Mutations in a minibinder against a Janibacter glyoxalase-like domain-containing protein

Target sequence: MTHLEPFGPKTAWLAVLDRSQAQVAEALGLTGGRNVSGGEAAEAFGEVGILPPVPGVDGRWTLAVSFELSDISPTRLASLAALLDTRVQAYATHRVAEAHRWLAADRGRLLRHVEVVGESGELVAWTGVPTPIETGLGLPALEEITDEDARFQVTLDTTEDTVLAVARGWSVDPMTLGGEVPGHALLFDDVDEGPPPPEPMPTRQRRWWWPWSPPTDR

Starting minibinder, 69 residues: PSIRRRLSVTFTDRDGRPVTGVIVVDADNNLTVTLTGSLDATVEEEPDRYTVTLFLDGRRVLRVIIPKA

Predicted structure:
Amino acid sequence: MTHLEPFGPKTAWLAVLDRSQAQVAEALGLTGGRNVSGGEAAEAFGEVGILPPVPGVDGRWTLAVSFELSDISPTRLASLAALLDTRVQAYATHRVAEAHRWLAADRGRLLRHVEVVGESGELVAWTGVPTPIETGLGLPALEEITDEDARFQVTLDTTEDTVLAVARGWSVDPMTLGGEVPGHALLFDDVDEGPPPPEPMPTRQRRWWWPWSPPTDR
Amino acid sequence: PSIRRRLSVTFTDRDGRPVTGVIVVDADNNLTVTLTGSLDATVEEEPDRYTVTLFLDGRRVLRVIIPKA
Repeated sequence: MTHLEPFGPKTAWLAVLDRSQAQVAEALGLTGGRNVSGGEAAEAFGEVGILPPVPGVDGRWTLAVSFELSDISPTRLASLAALLDTRVQAYATHRVAEAHRWLAADRGRLLRHVEVVGESGELVAWTGVPTPIETGLGLPALEEITDEDARFQVTLDTTEDTVLAVARGWSVDPMTLGGEVPGHALLFDDVDEGPPPPEPMPTRQRRWWWPWSPPTDR
Repeated sequence: PSIRRRLSVTFTDRDGRPVTGVIVVDADNNLTVTLTGSLDATVEEEPDRYTVTLFLDGRRVLRVIIPKA
């Protein structure tokens, strides 16, 4: 049994649908993990903590916690989703670092990437269209702009609570964790480099590859 | 005019209807803001930039800073 502790503020995590801790660790290229408390795993900074699967939207979610995941690339996330053959999501929120992000991938395809930085909330990444959860939180649909218009500095009113609300609607809000669950939390040292870069699918994540999008996609 | 810079945003109002804002800056740095539905905007012009703030039903929903070319 493992006692789960809430987390989310000032950290980053992955959420992986319906996969074991061992499968997630293998996909991340982690070896030599040890059993730890839920609190120790959730406090991982340079290490990677992996919690036992928890119930959430559409199934059970394995959460991998580490500050080192705060800048996971969209390409890496899509590759993890392909390797794990399921949905994989990434979240990070740092009020002090003034960075907030959420990403979703499904079986090799990046579906969504939103990221804001700085005190003003400057938008630095926008891939895909808002999901119903995001629309309900007040996010717009943005048309893609050519690089000649890259001088538009868009600011969104996005906070730590926005990241947690997206996680609640897509998988699990980690601030709601608590109680006893079967199994053990795991902690892995961050000495291993991840698997070699995947031989890429040369797919640009554009509106044509968005299975979440409505059929019209214009 | 040669190159136009354009941003289009669509929100969903409280009735579930789409509302759109279109912000255009032409080659002469003239700004045009076109809004539908319950969107409103304020525009602040400075020597080197525009700042456009959008409101939906009175609530701030977007801010855009557009440097002049």

The site centers on two target strands, Ala141 to Thr146 and Arg151 to Leu156. Binder strand 1 pairs with the first through backbone hydrogen bonds, and binder strand 6 with the second. All structures and binding changes here are computed, with none measured in the lab. Each variant is made from the working design, the best so far, and compared with it.

1. Q: In binder strand 6, Ile65 makes a backbone hydrogen bond with target Gln153. What does tyrosine in place of Ile65 do? A: Predicted binding is about the same, so isoleucine stays. The tyrosine keeps the bond and rests against target Gln153 and Thr155, but this extra contact seems to add little.

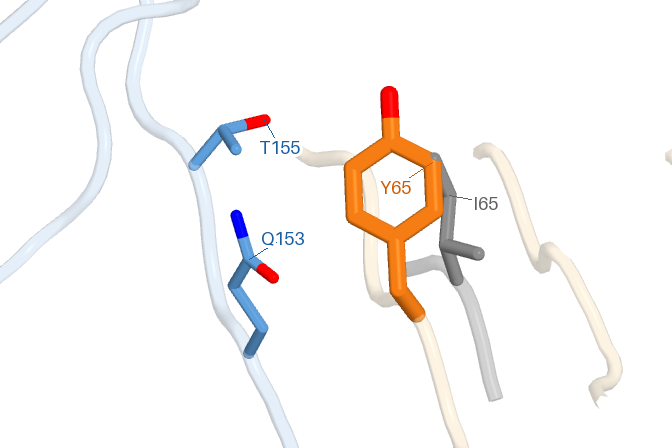
Tyrosine in place of Ile65 beside target Gln153 and Thr155, with the old side chain gray, the new one orange and target residues blue. Each close-up shows one of several predicted models, with close polar atoms joined by dashes; only those that persist from model to model count as bonds in the text.

2. Q: Binder Arg5 in strand 1 and Ile23 in strand 2 both touch target Phe152. What about glutamate in place of Arg5 with lysine in place of Ile23? A: The variant is predicted to bind far more weakly and is dropped. It has no reliable placement on the target. The new charges may suit the aromatic ring poorly, though neither mutation can be blamed alone.

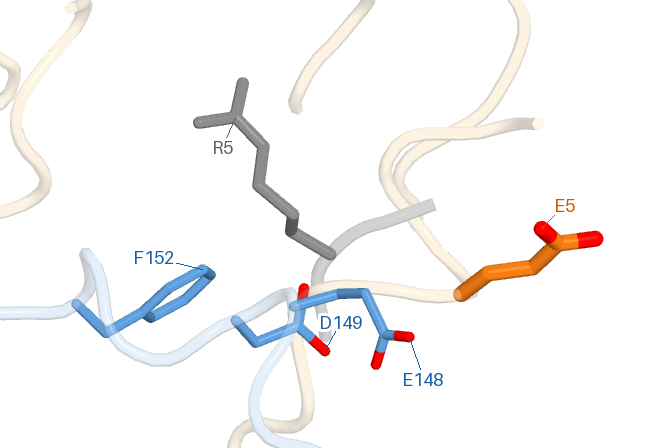
Glutamate in place of Arg5, overlaid on the earlier pose, with target Glu148, Asp149 and Phe152.

3. Q: Binder Pro67, in strand 6, has no consistent target contact. How does aspartate in place of Pro67 fare? A: It comes out about level, and proline stays. The binder shifts, but the aspartate finds no lasting partner either.

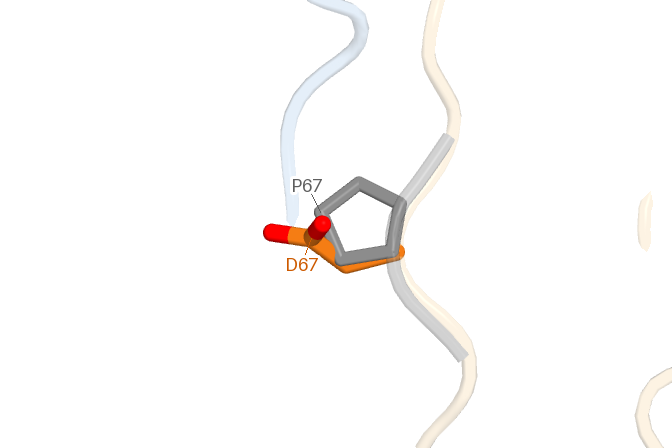
Aspartate in place of Pro67, with the old binder overlaid on the new pose and no target residue near enough to draw.

4. Q: Binder Arg5 lies against target Phe152. What happens with valine in place of Arg5? A: This is a large predicted gain, and the variant becomes the working design. Valine keeps the Phe152 contact, while neighboring binder Arg4 gains a backbone hydrogen bond with target Asp147. A compact, nonpolar residue that favors strands probably suits the ring and helps extend the pairing.

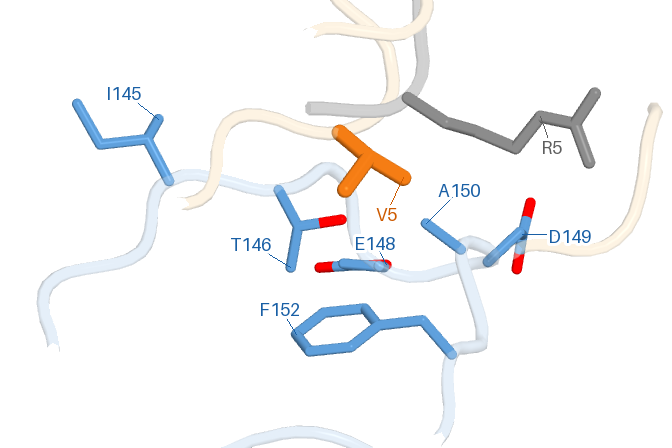
Valine in place of Arg5, with target residues including Ile145, Thr146 and Phe152.

5. Q: In binder strand 1, Arg4 pairs with target Asp147 and Leu7 touches target Phe152. What follows from glutamate in place of Arg4 and serine in place of Leu7? A: The pair comes out far behind and is discarded. No dependable bound arrangement emerges. Serine may remove useful nonpolar packing, and glutamate may be repelled by this acidic stretch of the target.

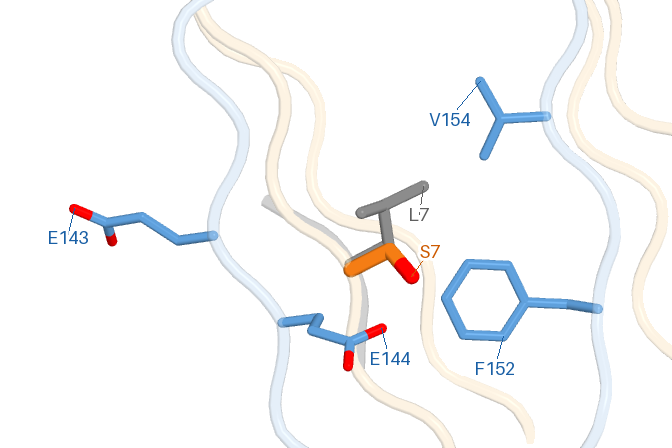
Serine in place of Leu7, overlaid on the earlier pose, with target Glu143, Glu144, Phe152 and Val154.

6. Q: Binder Ser38 sits in a loop without regular target contact. Does glycine in place of Ser38 matter? A: The mutation is predicted to be tolerated, with no real change, and is not kept. Glycine also makes no lasting contact, which probably explains the result.

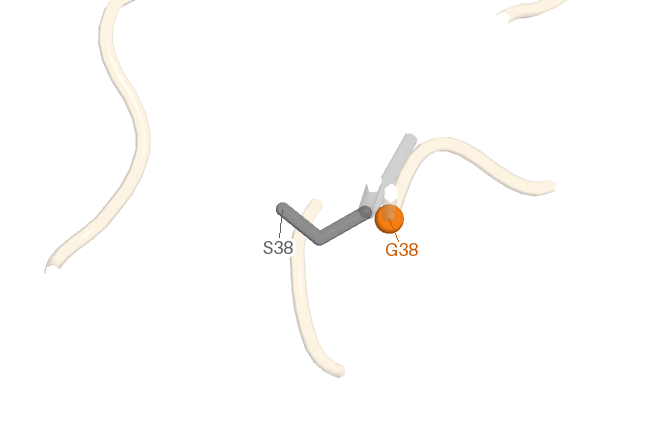
Glycine in place of Ser38, with no target residue near enough to draw.

7. Q: Binder Leu7 meets target Phe152, and Thr12, farther along strand 1, grazes target Thr135. What about arginine in place of Leu7 with isoleucine in place of Thr12? A: A large predicted loss leaves the working design unchanged. The binder's position becomes uncertain. Putting a charge into a nonpolar contact is a plausible cause, although the two mutations are not separated.

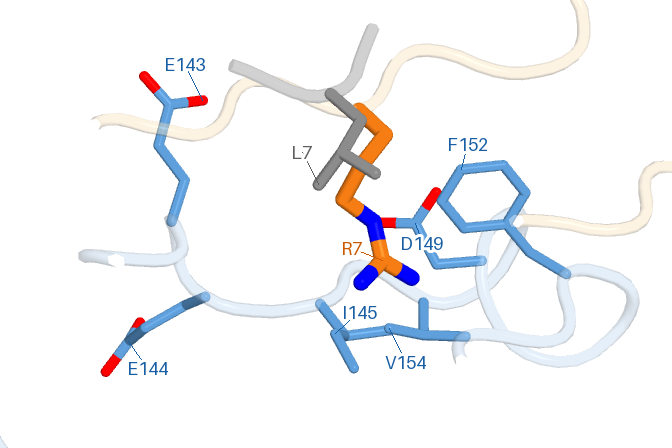
Arginine in place of Leu7, with target residues including Glu144, Phe152 and Val154.

8. Q: Binder Arg4 bonds to the backbone of target Asp147. What does glutamate in place of Arg4 do alone? A: The variant is predicted to bind more weakly, so arginine stays. The bond disappears, glutamate only brushes target Thr146, and nearby strand pairing rearranges, possibly through repulsion from Asp147. The loss is smaller than in variant 5, suggesting that serine at position 7 contributes there.

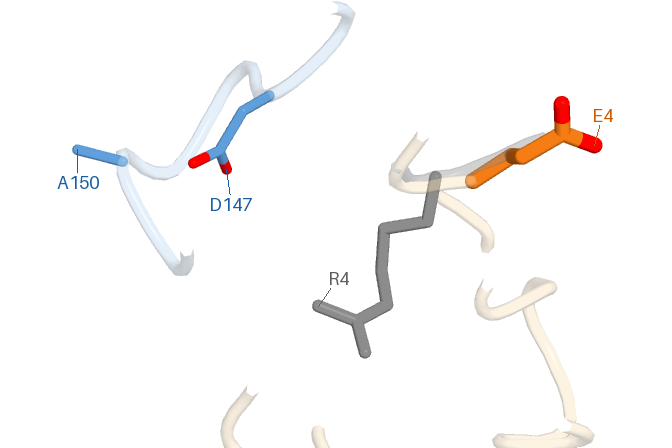
Glutamate in place of Arg4, with target Asp147 and Ala150.

9. Q: Binder Arg6, in strand 1, touches target Ile145 and bonds to its backbone. How does tyrosine in place of Arg6 compare? A: It is predicted to be very damaging and is dropped. Tyrosine still touches Ile145, but the backbone bond goes, as does the contact between binder Leu62 and target Leu156. The bulky ring may disturb how the strands meet.

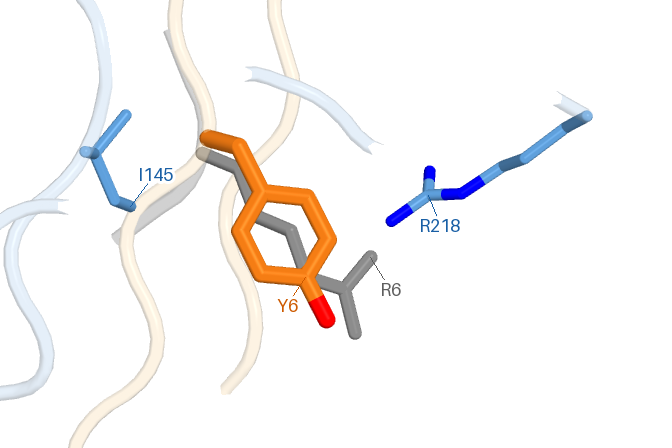
Tyrosine in place of Arg6, with target Ile145 and Arg218.

10. Q: Binder Ser8 pairs with the backbone of target Glu143, and Pro67 now leans on target Arg151. What comes of alanine in place of Ser8 with glutamate in place of Pro67? A: The variant is predicted to bind more tightly, and both mutations enter the working design. Alanine keeps the backbone bond, while glutamate adds a backbone bond and a salt bridge with Arg151. Glutamate has the backbone NH that proline lacks, and may reach farther than the aspartate tried in an earlier design. Alanine could also contribute.

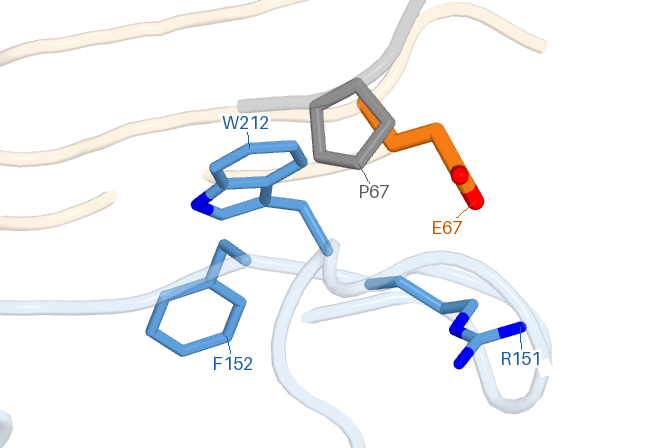
Glutamate in place of Pro67, with target Arg151, Phe152 and Trp212.

11. Q: Binder Arg4 still pairs with target Asp147. What does valine in place of Arg4 bring? A: The prediction is essentially unchanged, and arginine stays. Valine preserves the backbone bond and touches target Ala150, suggesting that pairing matters more here than positive charge.

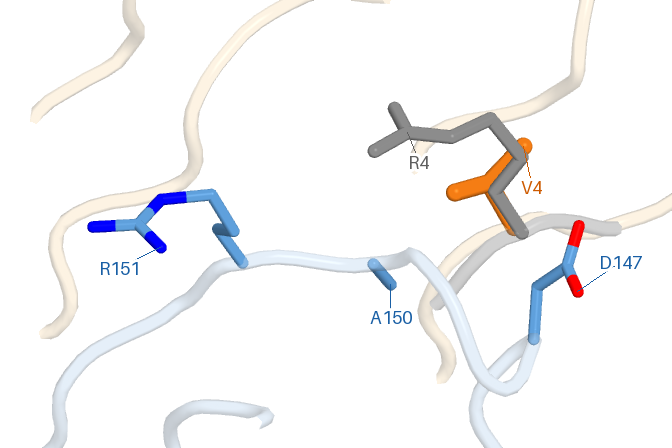
Valine in place of Arg4, with target Asp147, Ala150 and Arg151.

12. Q: Binder Arg6 pairs with target Ile145, and Ile66 in strand 6 rests on target Phe152. What about phenylalanine in place of Arg6 with glutamate in place of Ile66? A: Predicted binding is far weaker, and neither is kept. Both contacts persist and phenylalanine lies against Ile145, but binder Val64 loses touch with target Val154. A charge against Phe152 is probably costly, and a ring at position 6 may be too.

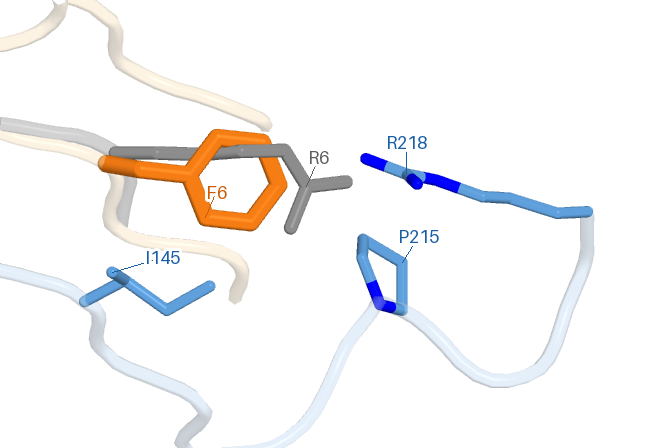
Phenylalanine in place of Arg6, with target Ile145, Pro215 and Arg218.

13. Q: Binder Thr10, in strand 1, pairs with target Ala141, and Glu67 bonds with target Arg151. How do arginine in place of Thr10 and alanine in place of Glu67 fare? A: They come out far behind and are discarded. The binder sits differently, with Arg10 pairing with target Gln153 and Ala67 just grazing target Thr135. Losing the salt bridge, adding a long charged side chain, or both may unsettle the original arrangement.

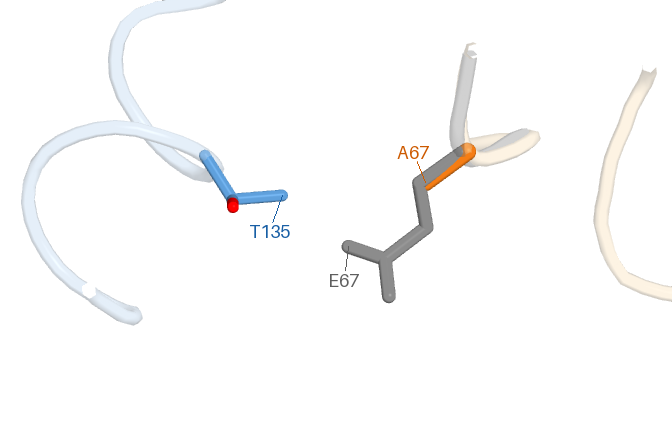
Alanine in place of Glu67, with the old binder overlaid on the new pose and target Thr135 drawn.

14. Q: In binder strand 6, Arg63 pairs with target Thr155, and Glu67 with target Arg151. What happens with lysine in place of Arg63 and proline in place of Glu67? A: The result is a predicted loss, so the working design stands. Lysine keeps its backbone bond and lies against Thr155. Proline touches target Arg151 and Phe152 but forms neither the backbone bond nor the salt bridge, making it the likelier cause.

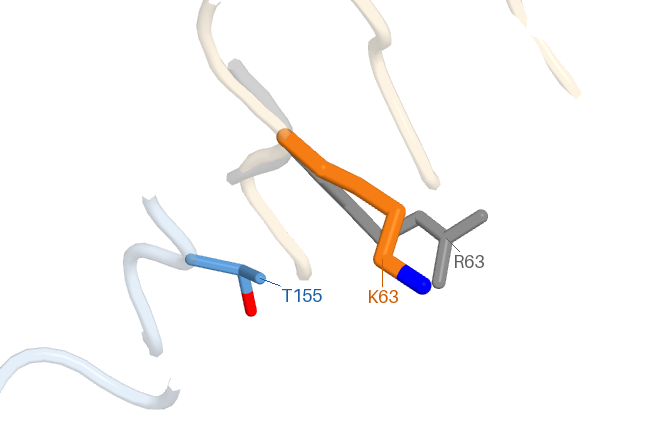
Lysine in place of Arg63, with target Thr155.

15. Q: In binder strand 1, Val5 touches target Thr146 and Phe152, and Phe11 touches target Pro140. What about serine in place of Val5 with tyrosine in place of Phe11? A: The pair is predicted to be strongly damaging and is dropped. Serine hydrogen-bonds to target Asp147 and still meets Phe152, but leaves Thr146. Tyrosine touches target Leu139 and Pro140. The new bond may not repay the loss of valine's nonpolar bulk, though tyrosine's share is unknown.

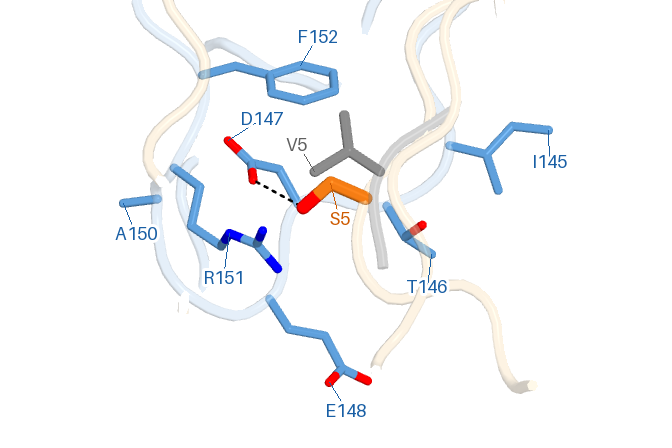
Serine in place of Val5, with target residues including Thr146, Asp147 and Phe152.

The best design overall is variant 10, predicted to bind far more tightly than the start: PSIRVRLAVTFTDRDGRPVTGVIVVDADNNLTVTLTGSLDATVEEEPDRYTVTLFLDGRRVLRVIIEKA

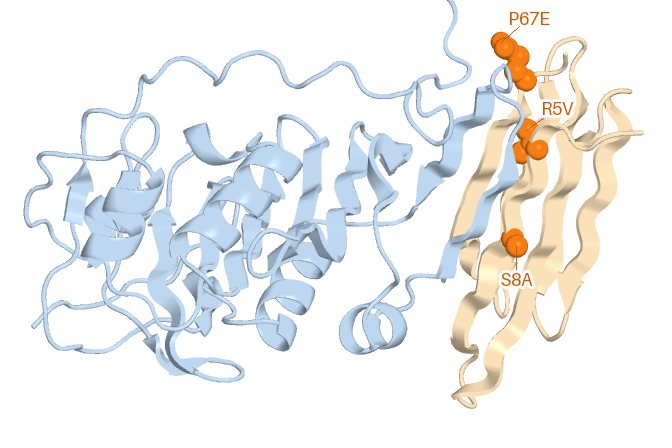
The final complex, with the target pale blue, the binder pale orange and its changed side chains, Val5, Ala8 and Glu67, as orange spheres.

The predictions favor a binder that pairs with both target strands. Binder positions 4, 6, 8 and 10 bond to the backbone of target Asp147, Ile145, Glu143 and Ala141, while positions 63, 65 and 67 bond to target Thr155, Gln153 and Arg151. Some of these side chains can vary: arginine or valine serves at 4, and isoleucine or tyrosine at 65.

They also favor nonpolar packing, with binder Val5, Val64 and Ile66 around target Phe152, and binder Leu7 and Val9 on target Leu142. Valine at 5 has the clearest support. Glutamate at 67, reaching target Arg151, is favored together with alanine at 8.

On the binder, the predictions argue against glutamate at 4 and tyrosine at 6. Less certainly, because the mutations come in pairs, they disfavor serine or glutamate at 5, phenylalanine at 6, polar or charged residues at 7, glutamate at 66, and giving up glutamate at 67.